The starting design was an antibody Fv modelled against the oocyte ribonuclease of the bullfrog, Aquarana catesbeiana.

Starting design: VH: QVQLVQSGAEVKKPGASVKVSCKAFGYDPDHYDIHWVRQAPGQGLEWVGWIQFFNGVTNYAQKFQGRVTMTRDTSISTAYMELSRLRSDDTAVYYCARDDLYLEPLDIWGQGTMVTVSS VL: DIQMTQSPSSVSASVGDRVTIACRASESIYTNLNWYQQRPGKAPQLLIYAASSLQSGVPSRFSGSGSGTDFTLTINSLQPEDFATYYCQQFFSDPPTFGGGTKLEIK

Target: QNWATFQQKHIINTPIINCNTIMDNNIYIVGGQCKRVNTFIISSATTVKAICTGVINMNVLSTTRFQLNTCTRTSITPRPCPYSSRTETNYICVKCENQYPVHFAGIGRCP

All structures and outcomes here are computed predictions, untested by experiment. Binder residues carry H: or L: for the heavy or light chain and are numbered sequentially along each; target residues have no prefix.

The heavy chain supplied most of the interface. H:Asp33 and H:Asp99 formed salt bridges with Arg36, and H:Asp30 paired with Arg86. H:Tyr102 lay against the hydrophobic strand residues Val37, Phe104 and Ile107, while CDR-H2 met Arg73, Thr74, Ser84 and Arg86. The light chain touched target loops at Gly31 to Gln33 and at Ile76. Each mutant was built on the best design so far, called the working design.

## Mutant 1: H:H31N/H:F54Y

Variant H:H31N/H:F54Y showed essentially no change in predicted affinity and was not kept. In CDR-H1, H:His31 had hydrogen-bonded to Glu88 and rested against Ile107; asparagine bonded to Arg86 instead. In CDR-H2, H:Tyr54 lay against Arg86 as phenylalanine had. H:Asp100 gained a salt bridge to Arg109 and H:Asp30 lost its packing with Arg86, so the exchanges may have balanced out.

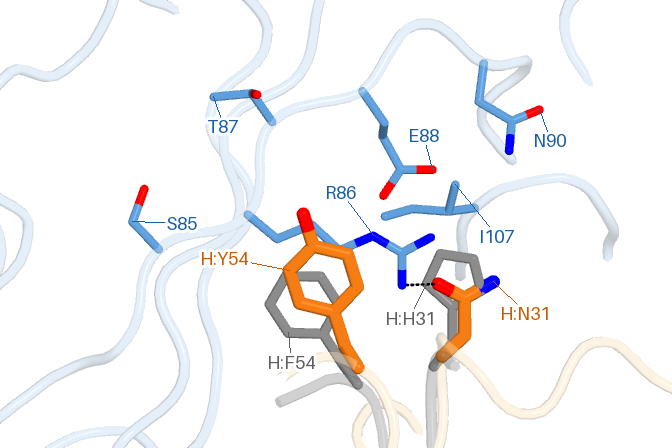
H:H31N/H:F54Y near Arg86, Glu88 and Ile107, with old side chains gray, new ones orange and target residues blue. Only one of the repeated predictions is pictured each time, with dashes for its possible hydrogen bonds; the discussion ignores those that don't recur across predictions.

## Mutant 2: L:F92Y

For predicted binding, L:F92Y was beneficial, and it entered the working design. In CDR-L3, phenylalanine had touched Gly32 and Gln33, whereas tyrosine touched only Gln33. These contacts do not explain the gain, although a ring tipped with a hydroxyl may suit a loop offering backbone groups and a glutamine amide.

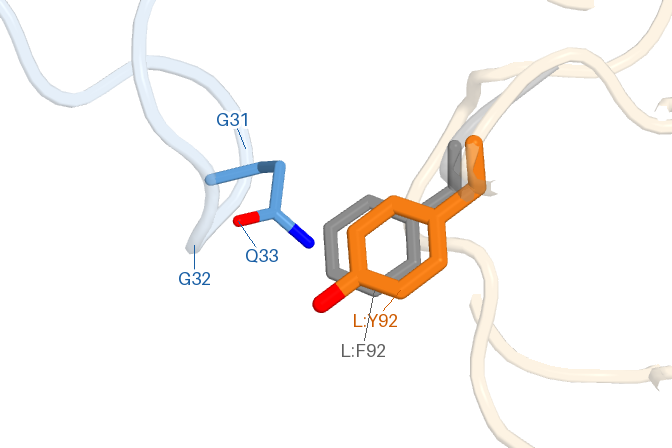
L:F92Y beside Gly31, Gly32 and Gln33.

## Mutant 3: H:W50S

Carrying H:W50S, the modelled complex appeared less stable than that of the working design. The CDR-H2 tryptophan had rested against Thr74. The mutant could not be placed reliably on the target, so its contacts are unknown, but a small serine probably could not replace the broad surface of the indole ring.

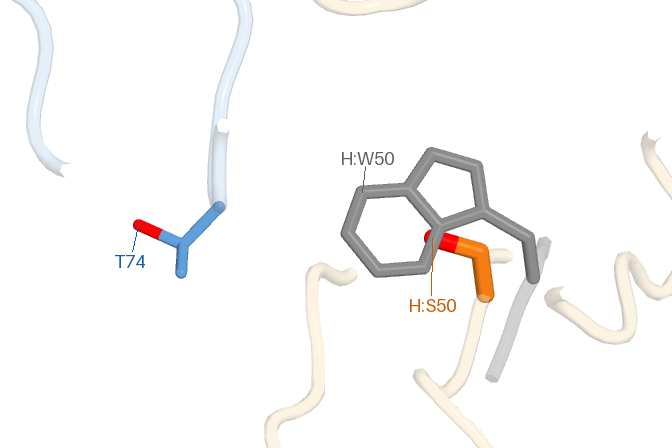
H:W50S with Thr74.

## Mutant 4: H:V57E

With H:V57E swapped in, the Fv was predicted to bind slightly more weakly. Valine in CDR-H2 had sat against Thr74, which glutamate only grazed, and the nearby bond from H:Asn55 to Ser84 disappeared. A compact nonpolar group seems a better partner for this threonine than a flexible, charged one.

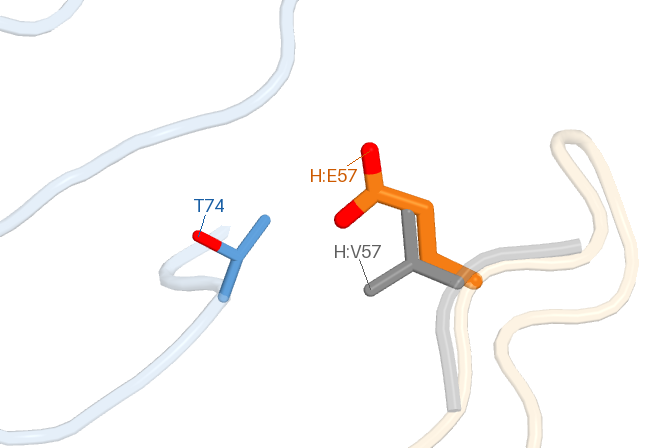
H:V57E with Thr74.

## Mutant 5: H:E104D/L:F91L

Variant H:E104D/L:F91L showed a slight loss in computed affinity. In CDR-H3, H:Glu104 had made no lasting contact, while aspartate lay against Arg36 and formed a salt bridge. In CDR-L3, leucine gave up most of the contact between L:Phe91 and that same arginine. Other contacts came and went, including lost packing by H:Phe54 and H:Leu101, so neither edit can be judged alone.

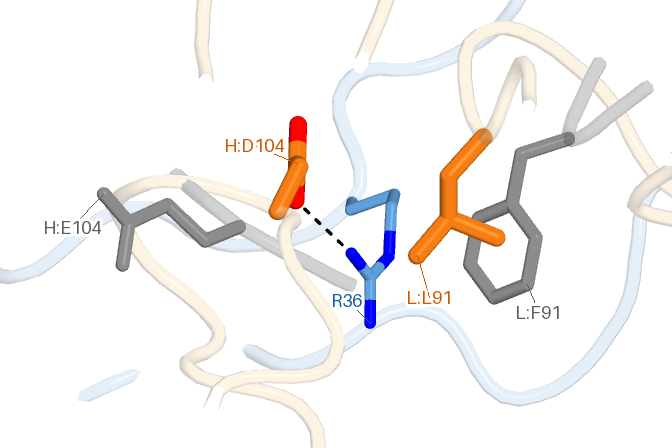
H:E104D/L:F91L around Arg36.

## Mutant 6: L:F91W

As far as predicted binding went, L:F91W was detrimental. Phenylalanine had leaned on Arg36, and no dependable arrangement emerged with tryptophan. Aromatic rings often pair well with arginine, but the larger ring may not have fitted this site.

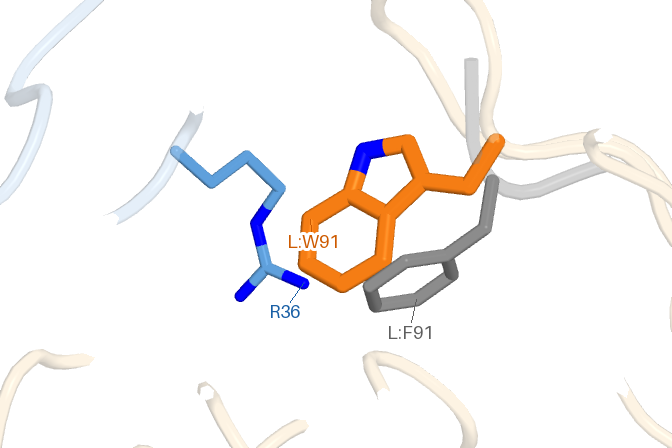
L:F91W with Arg36.

## Mutant 7: H:Y32D

With H:Y32D, the complex was predicted to be about as stable as before, and the working design stood. The CDR-H1 tyrosine had packed against and hydrogen-bonded to Arg109. Aspartate found no steady partner despite its complementary charge. H:Asn55 and H:Tyr102 also lost contacts, perhaps offset by new packing of H:Leu101 against Thr72 and H:Leu103 against Pro111.

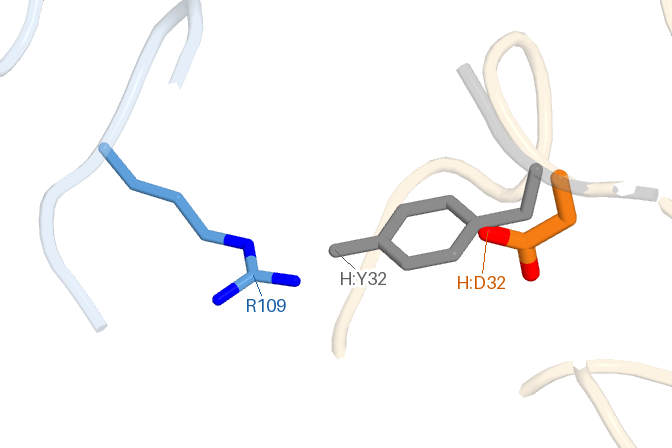
H:Y32D with Arg109.

## Mutant 8: H:Q52L/L:Y30Q

Swapping in H:Q52L/L:Y30Q gave a slightly weaker predicted binder. In CDR-H2, leucine traded the hydrogen bond between H:Gln52 and the Arg73 backbone for contact with Thr72. In CDR-L1, glutamine lost the hold of L:Tyr30 on Gly31 and Gly32. The Fv also shifted, gaining contacts at Ile76 while losing some at Arg86 and Arg109, which obscured each edit's part.

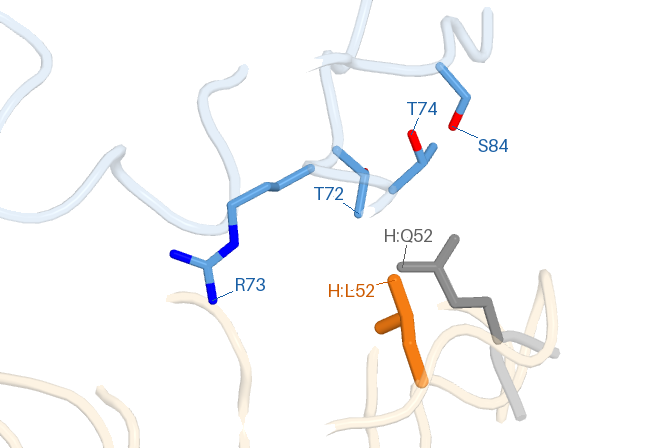
H:Q52L among Thr72, Arg73, Thr74 and Ser84.

## Mutant 9: L:Y30S/L:Y92F

Variant L:Y30S/L:Y92F showed a loss in predicted affinity. Serine did not maintain the contacts of L:Tyr30 with Gly31 and Gly32. The restored L:Phe92 still touched Gln33, adding a backbone hydrogen bond to it and contact with Gly31. This reversal undid an earlier gain, and removing the L:Tyr30 ring may have cost more, since glycines leave backbone exposed for a flat ring to cover.

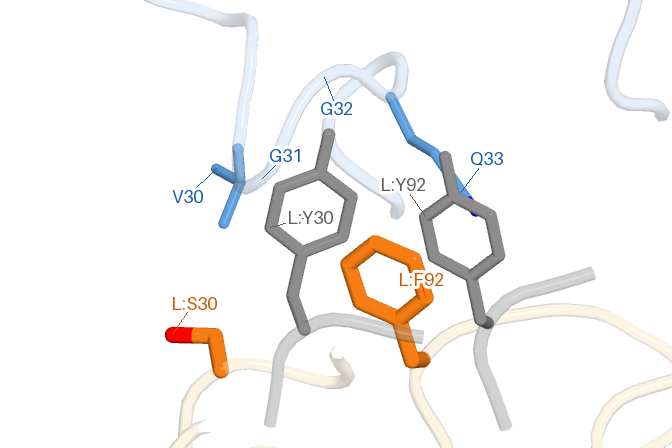
L:Y30S/L:Y92F along Val30, Gly31, Gly32 and Gln33.

## Mutant 10: H:Y32W

For modelled binding, H:Y32W was about neutral and was left behind. Tryptophan only brushed Arg109, losing the tyrosine's hydrogen bond, and H:Gln52 lost its bond to Arg73. H:Tyr27 may have compensated by meeting Arg109 and bonding to the Ile107 backbone. Position H:32 had thus tolerated both a small acid and a large aromatic.

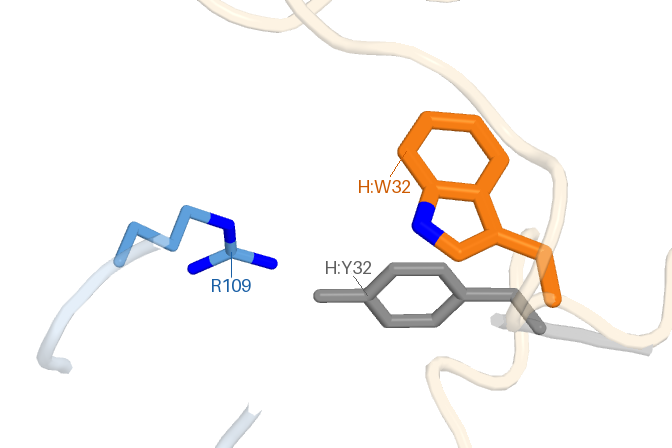
H:Y32W with Arg109.

## Mutant 11: L:Y92T

Carrying L:Y92T, the modelled complex appeared slightly less stable than that of the working design. Threonine touched Gln33 as tyrosine had, but neighboring L:Phe91 came away from Arg36. A hydroxyl on a short side chain apparently could not fully substitute for one on a ring.

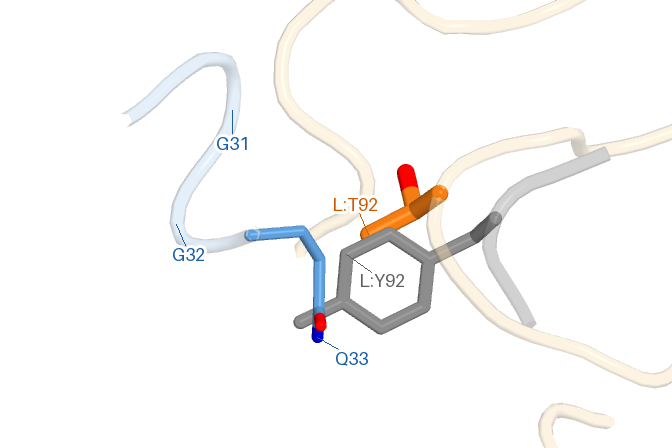
L:Y92T beside Gly31, Gly32 and Gln33.

## Mutant 12: H:D30Q/H:L101Q

With H:D30Q/H:L101Q, the Fv ended up a weaker predicted binder. In CDR-H1, H:Gln30 kept the backbone hydrogen bond to Arg86 but lost the aspartate's salt bridge and packing. In CDR-H3, H:Gln101 preserved the leucine's contact with Val37 and added a bond to Thr72. Either the missing charge or a polar amide beside valine could have caused the decline.

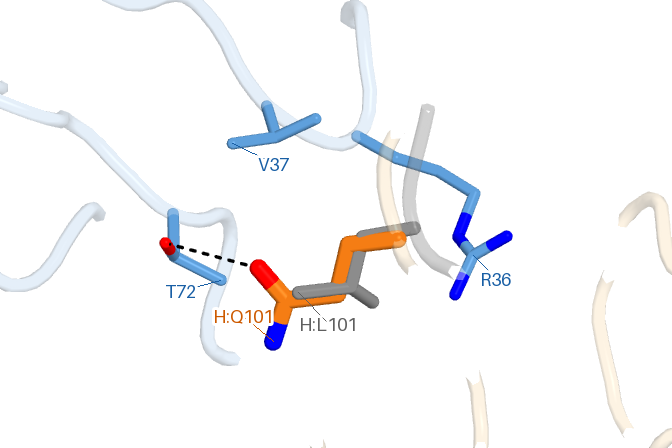
H:L101Q near Arg36, Val37 and Thr72.

## Mutant 13: H:H31R/H:G56N

Variant H:H31R/H:G56N showed a loss in computed affinity. H:Arg31 retained the histidine's contact with Ile107 and paired with Glu88, but it brought positive charge close to Arg86, which lost its salt bridge to H:Asp30. Position H:56 in CDR-H2 had no steady contact either way. Repulsion is a plausible cause, although replacing glycine can also strain a loop.

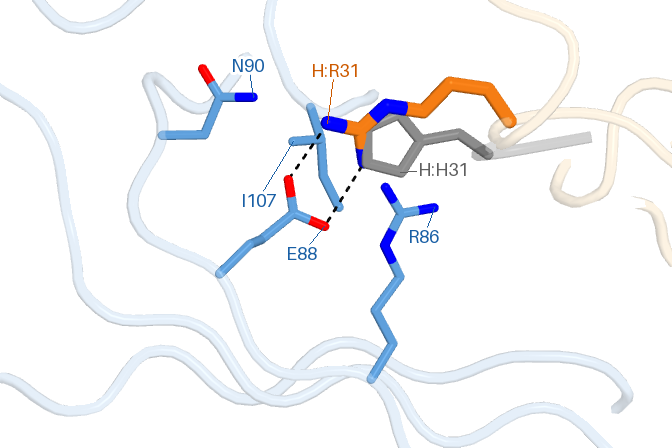
H:H31R among Arg86, Glu88, Asn90 and Ile107.

## Mutant 14: H:E104D/H:P105N

For predicted binding, H:E104D/H:P105N was beneficial, and both edits joined L:F92Y in the working design. Neither original CDR-H3 residue had steadily touched the target. H:Asp104 now formed a salt bridge with Arg36, while H:Asn105 remained out of contact. L:Tyr92 gained a bond to the Gly31 backbone, though light-chain packing at Gly32 and Arg36 was lost.

The shorter acid may place its charge better, and removing proline may let the loop adjust. The same bridge had appeared in mutant 5 without a net gain, however, so the credit belongs to the pair.

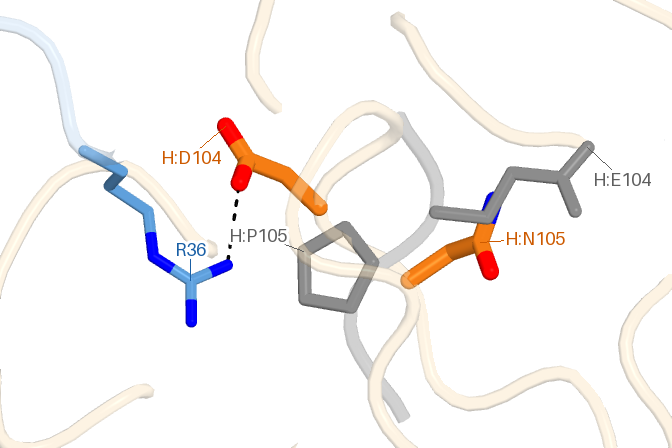
H:E104D/H:P105N with Arg36.

## Mutant 15: H:D30E/L:Y30T

Carrying H:D30E/L:Y30T, the complex was predicted to be less stable than that of the new working design. There, H:Asp30 had held Arg86 only through a backbone hydrogen bond, to which glutamate added a salt bridge. L:Thr30 lost the tyrosine's contact with Gly31, and H:Phe54, H:Asn55 and L:Tyr92 lost contacts too. The added charge pairing apparently did not cover those losses.

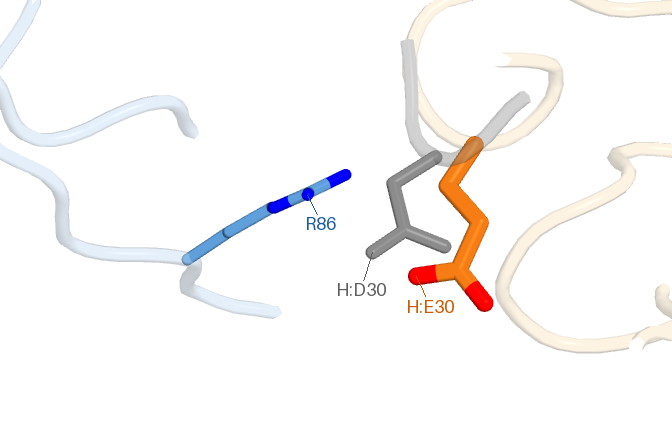
H:D30E with Arg86.

## Mutant 16: H:H31R

Swapping in H:H31R alone produced a weaker predicted binder. In this background, histidine had hydrogen-bonded to Arg86 and Glu88 and nestled against Arg86 and Ile107. Arginine exchanged all that for a salt bridge to Glu88, again approaching Arg86. A site flanked by opposite charges seems to prefer a compact, largely neutral polar residue, consistent with the tolerance of asparagine in mutant 1.

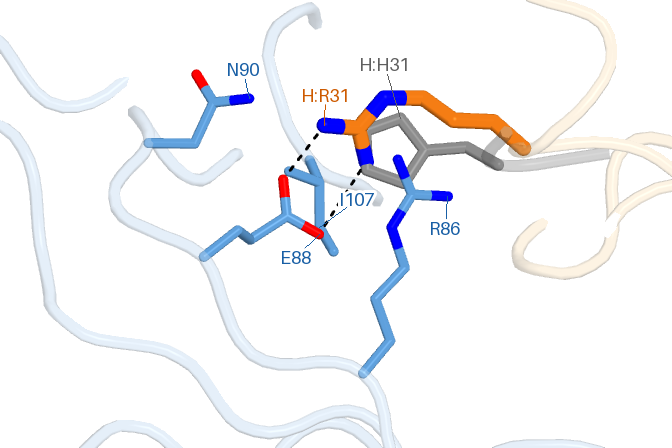
H:H31R with Arg86, Glu88, Asn90 and Ile107.

## Mutant 17: H:Q52L

Variant H:Q52L showed a large loss in predicted affinity. Leucine again touched Thr72, as did H:Leu101, but the glutamine's hydrogen bond to the Arg73 backbone was gone. Covering a polar backbone group without supplying a partner is costly, which may explain the result. The milder decline in mutant 8 came with a different background, a second edit and a shifted Fv.

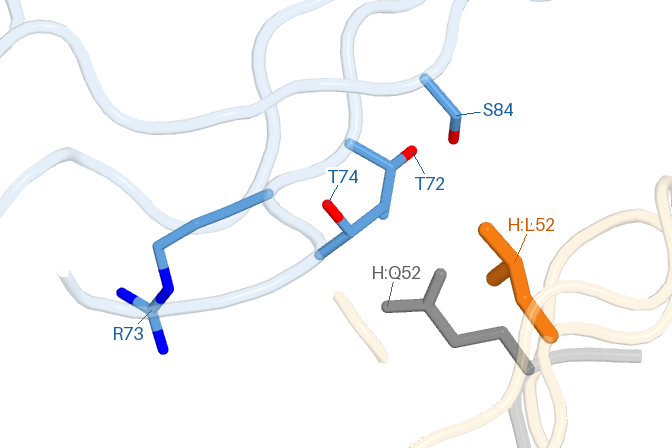
H:Q52L with Thr72, Arg73, Thr74 and Ser84.

## Mutant 18: L:P95A

As far as predicted binding went, L:P95A was beneficial, and it was kept. Neither proline nor alanine made a lasting target contact from this CDR-L3 position. Next door, however, L:Asp94 gained a salt bridge to Arg73 and a hydrogen bond to the Ile76 backbone, while farther away H:Tyr32 settled against Arg109. Releasing proline's backbone constraint probably helped the loop present its aspartate.

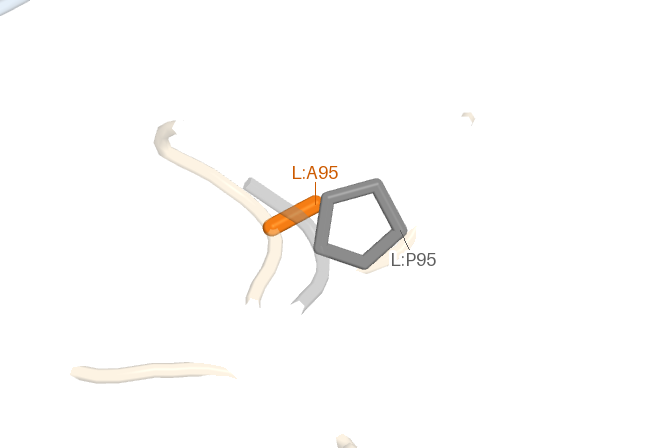
L:P95A, with no target residue close enough to be drawn.

## The final design and what the target favors

The best design combined H:E104D/H:P105N with L:F92Y/L:P95A. It was predicted to bind far better than the start, and its interface was modelled with confidence.

Final design: VH: QVQLVQSGAEVKKPGASVKVSCKAFGYDPDHYDIHWVRQAPGQGLEWVGWIQFFNGVTNYAQKFQGRVTMTRDTSISTAYMELSRLRSDDTAVYYCARDDLYLDNLDIWGQGTMVTVSS VL: DIQMTQSPSSVSASVGDRVTIACRASESIYTNLNWYQQRPGKAPQLLIYAASSLQSGVPSRFSGSGSGTDFTLTINSLQPEDFATYYCQQFYSDAPTFGGGTKLEIK

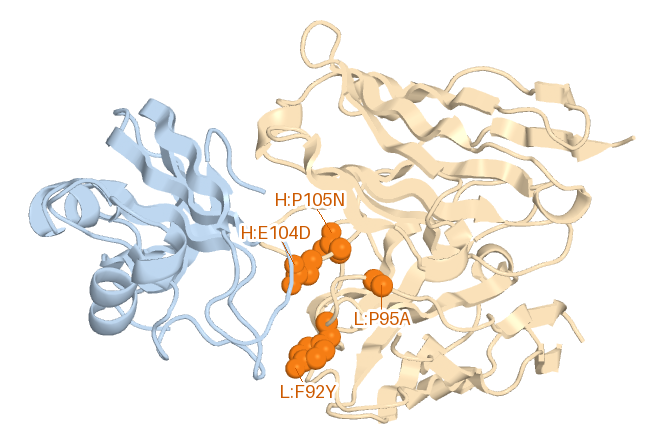
The whole final complex, with the target pale blue, the binder pale orange and side chains that differ from the start as orange spheres.

The predictions favor acids placed precisely against the target's arginines: H:Asp33, H:Asp99 and H:Asp104 around Arg36, and L:Asp94 at Arg73. They favor hydrogen-bonding side chains at H:Gln52, facing the Arg73 backbone, and H:His31, between Arg86 and Glu88. The best model also retained the bonds from H:Asn55 to Ser84 and from the H:Asp30 backbone to Arg86.

Nonpolar and aromatic groups supplied the packing, with H:Leu101 and H:Tyr102 over Val37, H:Phe54 against Arg86 and H:Val57 against Thr74. The loop from Gly31 to Gln33 appears to prefer tyrosines at L:92 and L:30, although the latter was only changed alongside other edits. The predictions also favor keeping H:Trp50 and L:Phe91, even without steady final contacts, whereas H:32 was permissive.

They argue against arginine at H:31, leucine at H:52 and, more mildly, glutamate at H:57. Replacing a CDR3 proline beside an acidic residue featured in two gains, suggesting that positions which shape a loop deserve attention alongside those that touch the target.